Interviewer: The target is B9 domain-containing protein 1 from Saprolegnia, possibly just one domain of it: MAAPTVASSFHVMCTGQIQSITYDGVENLYCKYGLTYGSDWHLEHGVESGLSQIGYRAAARREIAFHFPLDMTFKTTNPFGWPRLVLSVYGMDMLGRDVIRGYGSVLLPTVAGTHTKRIPLFKPQSSSMLQGFIAWLTASPPEFFDAKFIAQSDGRELTRVTSQGFATVEVNVTLHGFQQHGYVFTA

The starting nanobody, numbered sequentially along its chain, is: QVQLQESGGGLVQAGGSLRLSCAASGGAFLLYMMAWFRQAPGKAREFAAGITLIRGTTDYEDSVKGRFTISRDNAKNTMYLQMNSLKPEDTAVYYCAASIEPARRGAWRPEEFYYWGKGTQVTVSS

Predicted structure:
């Protein structure tokens, strides 16, 4: 007879950095990260969101480096609703106004060890697309993001949006307690 | 989805002070700007104060400038409105509003905001 799961805790520790962003045609960027996770998850250590400094593209480089640290530890009684890292990427125009450059998200790795993730950035072409993305991110559990929903306002926008750029994130994941309770994670 | 919860309303005498709070949840880190709107009886909903969450740029409706102070705590995803030297004409339902898009040329119109709280009553007696 299985013991109640409410008495058991599982831990996920993530350390790493938002290393850089590659985005054609821009000279500066900054980014904001946030976390989404299921209702049985709690952030024991770290900050749920963060904002980077403005980064500038160095001559002859394609990417803008940030090396913005990520350091967070989660506790959960249920692996359902696994944490997701969400990025909002901004820049400044010639008039000093903030402009949206793109959004991206990635599920934190479910396999222990060091991972490098390339997160595609997309720029919604309408407010309805952006609201759909937000609704998807805040669902519990999140459904798969419907690329057709993004394309409905223009019919072909998905392929063009996905060519905006990407963020490179490095993260080391340590898992504690999951295998002892019969949970199996595969790469 | 983003949800906004106002608190801190009530009854206060003229010259008094109140502090309103608006706690955001459900993806609140994606918010770019937040604002307080107010609606007096028989009147349209009007902008009172706004703040951008990246730069912290603030703006105020002329009749509250110098008396109201908007601020934020990004760690708590909470916006505040400190209302000092309250007047009877400040009596209204105060609504918290939020948007996930950057401010566009300083436009603080209701149609720029996608998420709204249910409102909190502020009554200033003479």
């Amino acid at each position: 007879m299985a013991a109640p799961t409410v008495a058991s805790s599982f831990h996920v520790m993530c350390t790493g950095q938002i290393q850089s962003i590659t985005y054609d045609g821009v000279e500066n960027l900054y980014c904001k990260y946030g976390l989404t996770y299921g209702s049985d998850w709690h952030l024991e250590h770290g900050v749920e969101s963060g904002l980077s400094q403005i980064g500038y593209r160095a001559a002859a480089r394609r990417e803008i480096a940030f090396h913005f640290p990520l350091d967070m530890t989660f506790k959960t009684t249920n692996p359902f609703g696994w944490p997701r890292l969400v990025l909002s990427v901004y820049g400044m125009d010639m008039l000093g106004r903030d402009v949206i450059r793109g959004y991206g998200s990635v599920l934190l790795p479910t396999v222990a060890g060091t991972h490098t993730k390339r997160i595609p950035l997309f720029k919604p072409q309408s407010s309805s697309m952006l609201q759909g993305f937000i609704a998807w991110l805040t669902a519990s559990p999140p459904e798969f993001f419907d690329a057709k929903f993004i394309a409905q306002s223009d019919g072909r926008e998905l392929t063009r949006v996905t060519s905006q750029g990407f963020a490179t994130v490095e993260v080391n994941v340590t898992l504690h307690g999951f295998q002892q309770h019969g949970y199996v994670f595969t790469a | 989805q983003v949800q906004l919860q106002e608190s801190g309303g009530g009854l206060v005498q003229a010259g008094g002070s109140l502090r309103l709070s608006c706690a955001a949840s459900g993806g609140a880190f994606l918010l770019y700007m937040m604002a307080w709107f107010r609606q007096a009886p028989g009147k349209a909903r009007e902008f009172a104060a706004g703040i951008t969450l990246i730069r912290g740029t603030t703006d105020y409706e002329d009749s509250v400038k110098g008396r109201f102070t908007i601020s934020r705590d990004n760690a708590k995803n909470t916006m505040y409105l400190q209302m000092n030297s309250l007047k009877p004409e400040d009596t209204a339902v105060y609504y918290c509003a939020a948007s996930i898009e950057p401010a566009r040329r300083g436009a603080w119109r209701p149609e720029e905001f996608y998420y709204w709280g249910k409102g909190t009553q502020v009554t200033v007696s003479s």

Designer: Every structure and outcome here is a model's prediction, plausible but unconfirmed by measurement.

Interviewer: The first step is F29→Q + I54→L. In CDR1, F29 lies against target G34, T36 and V86 and makes a backbone hydrogen bond to K32. In CDR2, I54 meets target Y30, L51 and Y90. Would this variant lose grip?

Designer: No, its predicted grip stays the same. Q29 keeps only G34 but hydrogen-bonds to the target's L35 backbone, while L54 loses Y90. Gains and losses may cancel. The starting design remains the parent, our running best.

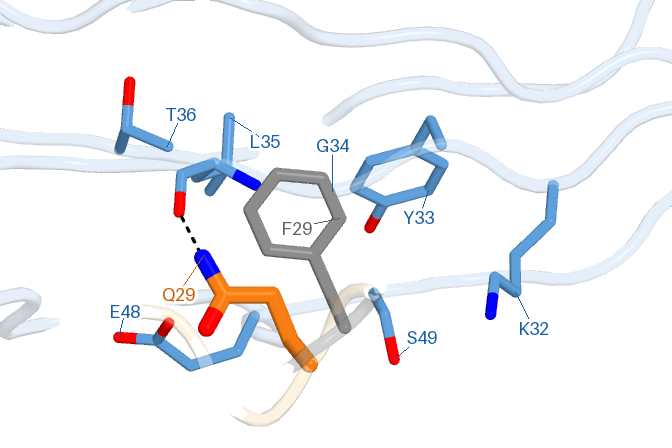
F29→Q near target K32, G34, L35 and T36, with the old side chain gray, the new one orange and target residues blue. Only one of the repeated predictions is pictured each time, with dashes for its possible hydrogen bonds; the text follows the consensus of the predictions, so the two can differ.

Interviewer: In CDR3, E101 grazes target S127 and L130, and A103 has no steady contact. Rate E101→A + A103→P as positive, negative or null for affinity.

Designer: Positive, the model predicts, so both edits join the parent. A101 rests on target I100, while P103 makes no lasting contact. Removing a charge from nonpolar surroundings may help, as may stiffening the loop with proline.

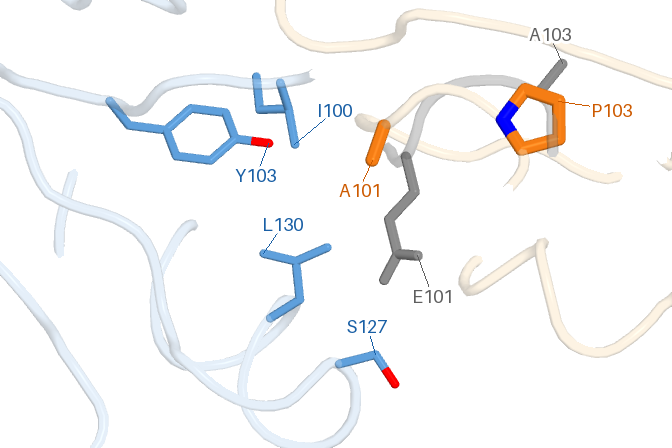
E101→A + A103→P near target I100, Y103, S127 and L130.

Interviewer: Y32 in CDR1 contacts target Y90 and D98, hydrogen-bonding to the latter. What happens to binding if we go with Y32→L?

Designer: It is predicted to improve, and the edit is kept. L32 holds Y90 but gives up D98, while binder F29 gains target Y33 and binder L30 gains target Y103. The smaller side chain probably lets the loop settle closer.

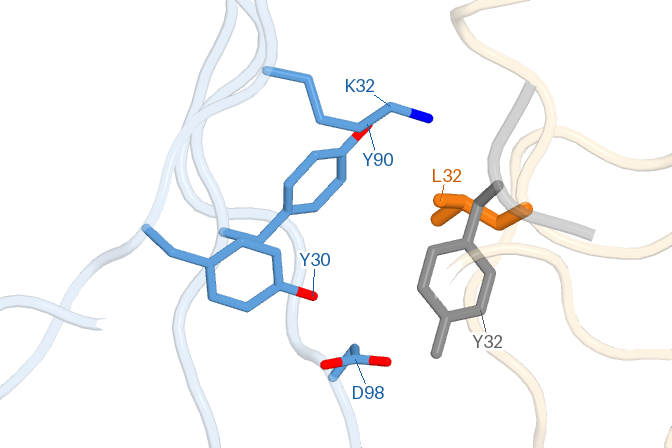
Y32→L near target Y30, K32, Y90 and D98.

Interviewer: P102 in CDR3 sits against target D98 and I100. Is the P102→G variant predicted to bind more strongly?

Designer: No, it is predicted to bind far more weakly, so the parent stands. The model finds no reliable way to place it. Glycine removes the nonpolar ring and frees the backbone, and either could unsettle the loop.

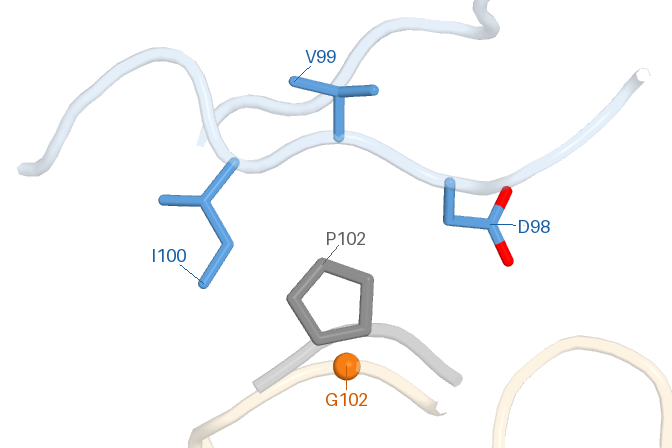
P102→G near target D98, V99 and I100.

Interviewer: G26 in CDR1 has no stable contact, and P102 still meets target D98 and I100. Assess whether G26→Q + P102→L damages binding.

Designer: It doesn't; predicted binding improves, and this becomes the parent. Q26 hydrogen-bonds to the target's Y37 backbone, and L102 spans target D98, V99 and I100. Binder L32 also reaches target I100. Fuller coverage of that strand may matter, though either edit could be responsible.

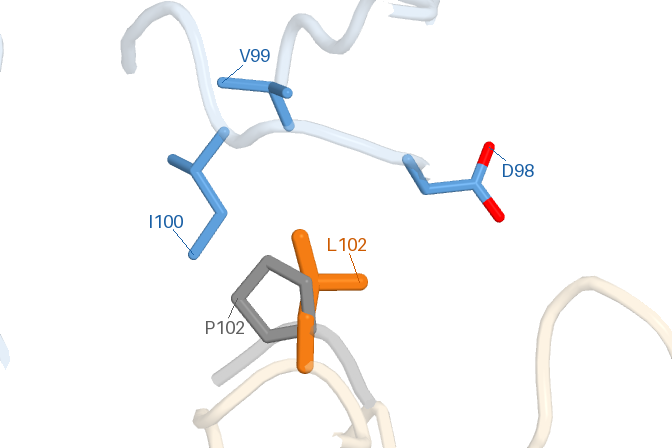
P102→L near target D98, V99 and I100.

Interviewer: The binder's own I100, in CDR3, leans on the target's helical residues L130, Q131 and I134. Would I100→L strengthen the grip?

Designer: No, predicted binding stays roughly where it was, and we keep the parent. Leucine touches the same residues, suggesting this surface accepts either branching pattern.

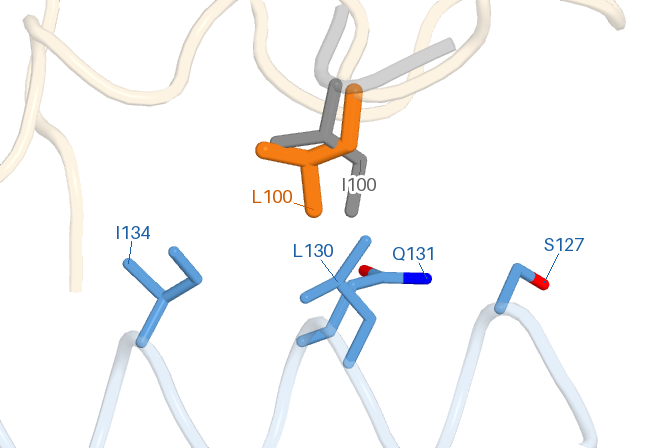
I100→L near target L130, Q131 and I134.

Interviewer: F29 now contacts target K32, Y33, G34, S49 and V86, and L32 contacts target Y90 and I100. If the F29→L + L32→Y variant were made, would it lose grip?

Designer: Yes, its predicted grip loosens sharply, so both edits are dropped. L29 loses Y33 and S49, and Y32 loses Y90 without recovering its hydrogen bond to D98. Leucine may cover the strands less well than a flat ring, and the tyrosine undoes an earlier gain, but their shares can't be separated.

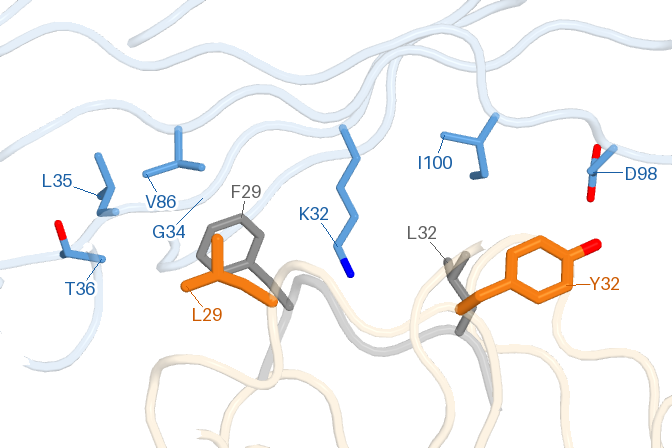
F29→L + L32→Y near target K32, G34, V86, D98 and I100.

Interviewer: Binder I54 touches target Y30 and Y90, and binder I100 touches target L130, Q131 and I134. How would you rate I54→S + I100→R for affinity?

Designer: Strongly negative in the prediction, with no trustworthy arrangement of the complex. Serine removes nonpolar bulk beside the tyrosines, and arginine brings charge to a largely greasy patch. Either could be the cause, and neither is kept.

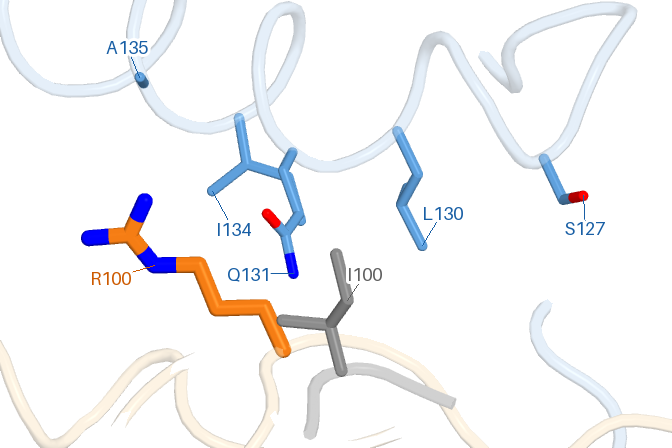
I100→R near target L130, Q131 and I134.

Interviewer: R55 in CDR2 forms a salt bridge with target D98. What does R55→Q do to binding?

Designer: Predicted binding gets weaker, so arginine stays. Q55 only brushes D98, and binder I54 loses target Y90. Neutral glutamine can't replace the charge pairing, which probably also steadies the loop.

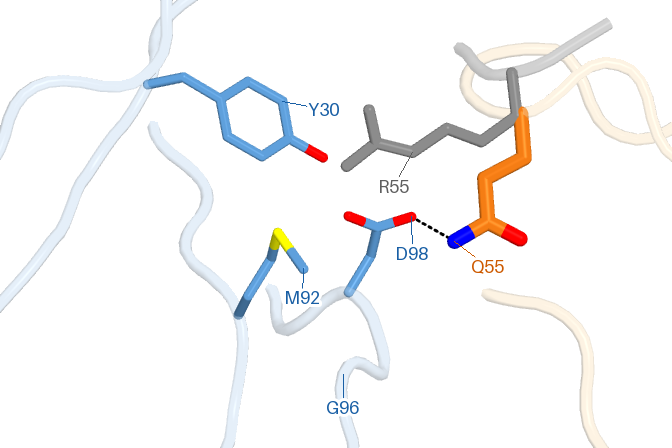
R55→Q near target Y30, M92, G96 and D98.

Interviewer: In CDR3, L102 covers target D98, V99 and I100, and Y114 meets target S127 and Q131. Is L102→K + Y114→F expected to bind more strongly?

Designer: No, it is expected to bind much more weakly, and the parent holds. K102 forms a salt bridge with D98 but leaves V99 and I100, while F114 keeps only Q131. The new charge pair may be a poor trade for nonpolar packing, though the missing hydroxyl could also count.

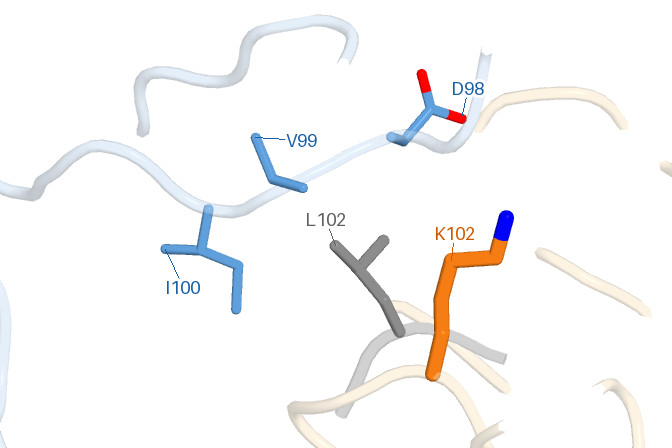
L102→K near target D98, V99 and I100.

Interviewer: Q26 hydrogen-bonds to the target's Y37 backbone, and Y114 contacts target S127 and Q131. Does Q26→G + Y114→D damage binding?

Designer: It doesn't; predicted binding is stable, and the parent is unchanged. G26 merely skims target I134 and T138, and D114 skims Q131. Neither old side chain seems essential, hinting that L102 drove the earlier joint gain.

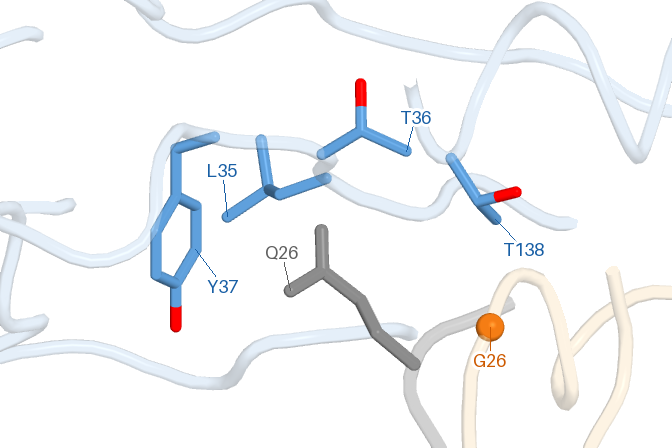
Q26→G near target L35, T36, Y37 and T138.

Interviewer: I54 lies against target Y30 and Y90. Would I54→L, this time alone, strengthen the grip?

Designer: Yes, it strengthens predicted binding and enters the parent. L54 keeps both tyrosines and adds target D98, although framework R72 comes near the like-charged target K32. Branching farther from the backbone may fit better here. In the first step, F29→Q or the different parent may have masked this benefit.

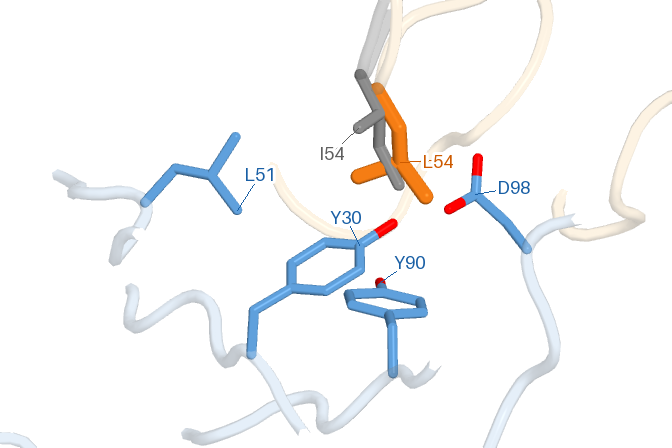
I54→L near target Y30, L51, Y90 and D98.

Interviewer: L54 now touches target Y30, Y90 and D98, and Y114 touches target S127 and Q131. Would the L54→P + Y114→L variant lose grip?

Designer: Yes, its modelled grip loosens greatly, so it is discarded. P54 meets Y30 and L51 but loses Y90 and D98, and L114 retains only Q131. Since position 114 tolerated aspartate, I suspect the short, rigid proline, though this pair doesn't isolate it.

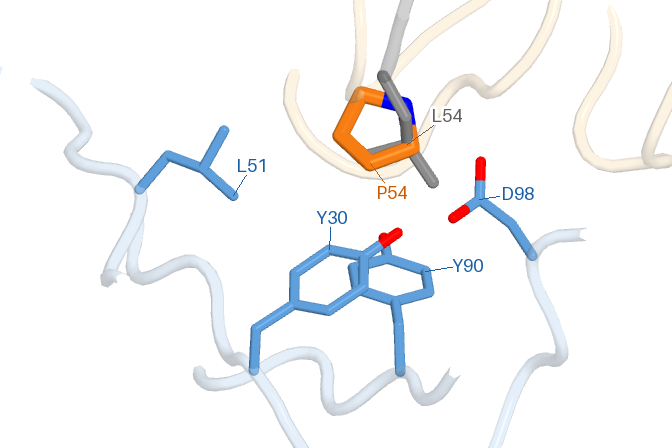
L54→P near target Y30, L51, Y90 and D98.

Interviewer: G27 in CDR1 grazes target T138, and binder I100 rests on target L130 and Q131. Rate G27→S + I100→A for affinity.

Designer: Null, by the prediction, so the parent stays. S27 lightly touches target T36, I134, L137 and T138, and A100 keeps L130. Binder Y115 gains a hydrogen bond to target Q131, while Q26 loses its bond to Y37. These shifts may balance, and a large side chain at 100 seems optional.

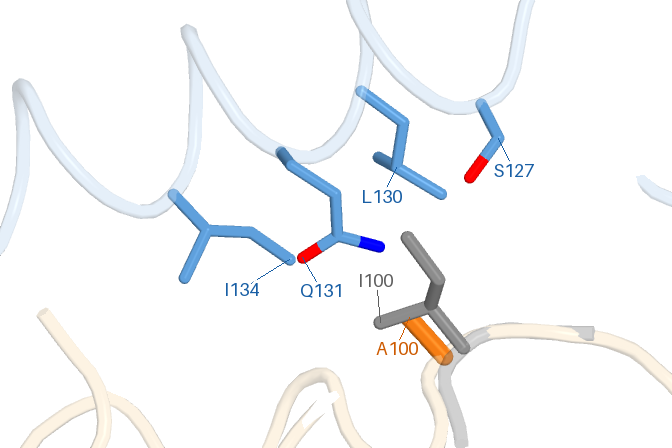
I100→A near target L130, Q131 and I134.

Interviewer: With L54 against target Y30, Y90 and D98, what happens to binding if we go with L54→M?

Designer: Predicted binding gets far weaker, so leucine stays. M54 keeps both tyrosines and trades D98 for target K32 and L51, and binder R72 no longer sits near K32. Those contacts don't explain such a drop; methionine's flexibility may be costly.

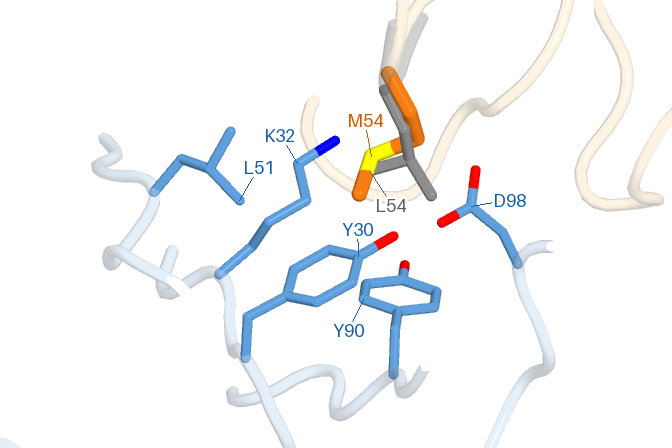
L54→M near target Y30, K32, L51, Y90 and D98.

Interviewer: Which design comes out best overall?

Designer: The one carrying G26→Q + Y32→L + I54→L + E101→A + P102→L + A103→P. It is predicted to bind far better than the start, with a confidently modelled interface: QVQLQESGGGLVQAGGSLRLSCAASQGAFLLLMMAWFRQAPGKAREFAAGITLLRGTTDYEDSVKGRFTISRDNAKNTMYLQMNSLKPEDTAVYYCAASIALPRRGAWRPEEFYYWGKGTQVTVSS

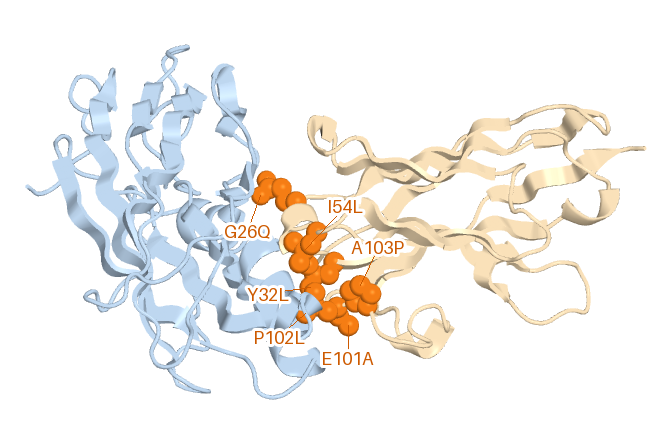
The whole final complex, with the target pale blue, the binder pale orange and side chains that differ from the start as orange spheres.

Interviewer: What does this target want from a binder?

Designer: The predictions favor compact nonpolar side chains on its strands: leucine at binder 32 against target Y90 and I100, at 54 against Y30, Y90 and D98, and at 102 along D98, V99 and I100. They also favor R55 pairing with target D98, and A101 together with P103. Binder F29 covers target Y33, G34 and V86, though it was never edited alone. Binder positions 26, 27, 100 and 114 look more forgiving.

They argue against tyrosine at 32, methionine at 54, glutamine at 55 and glycine at 102. On the weaker evidence of paired edits, also avoid leucine at 29, serine or proline at 54, arginine at 100 and lysine at 102.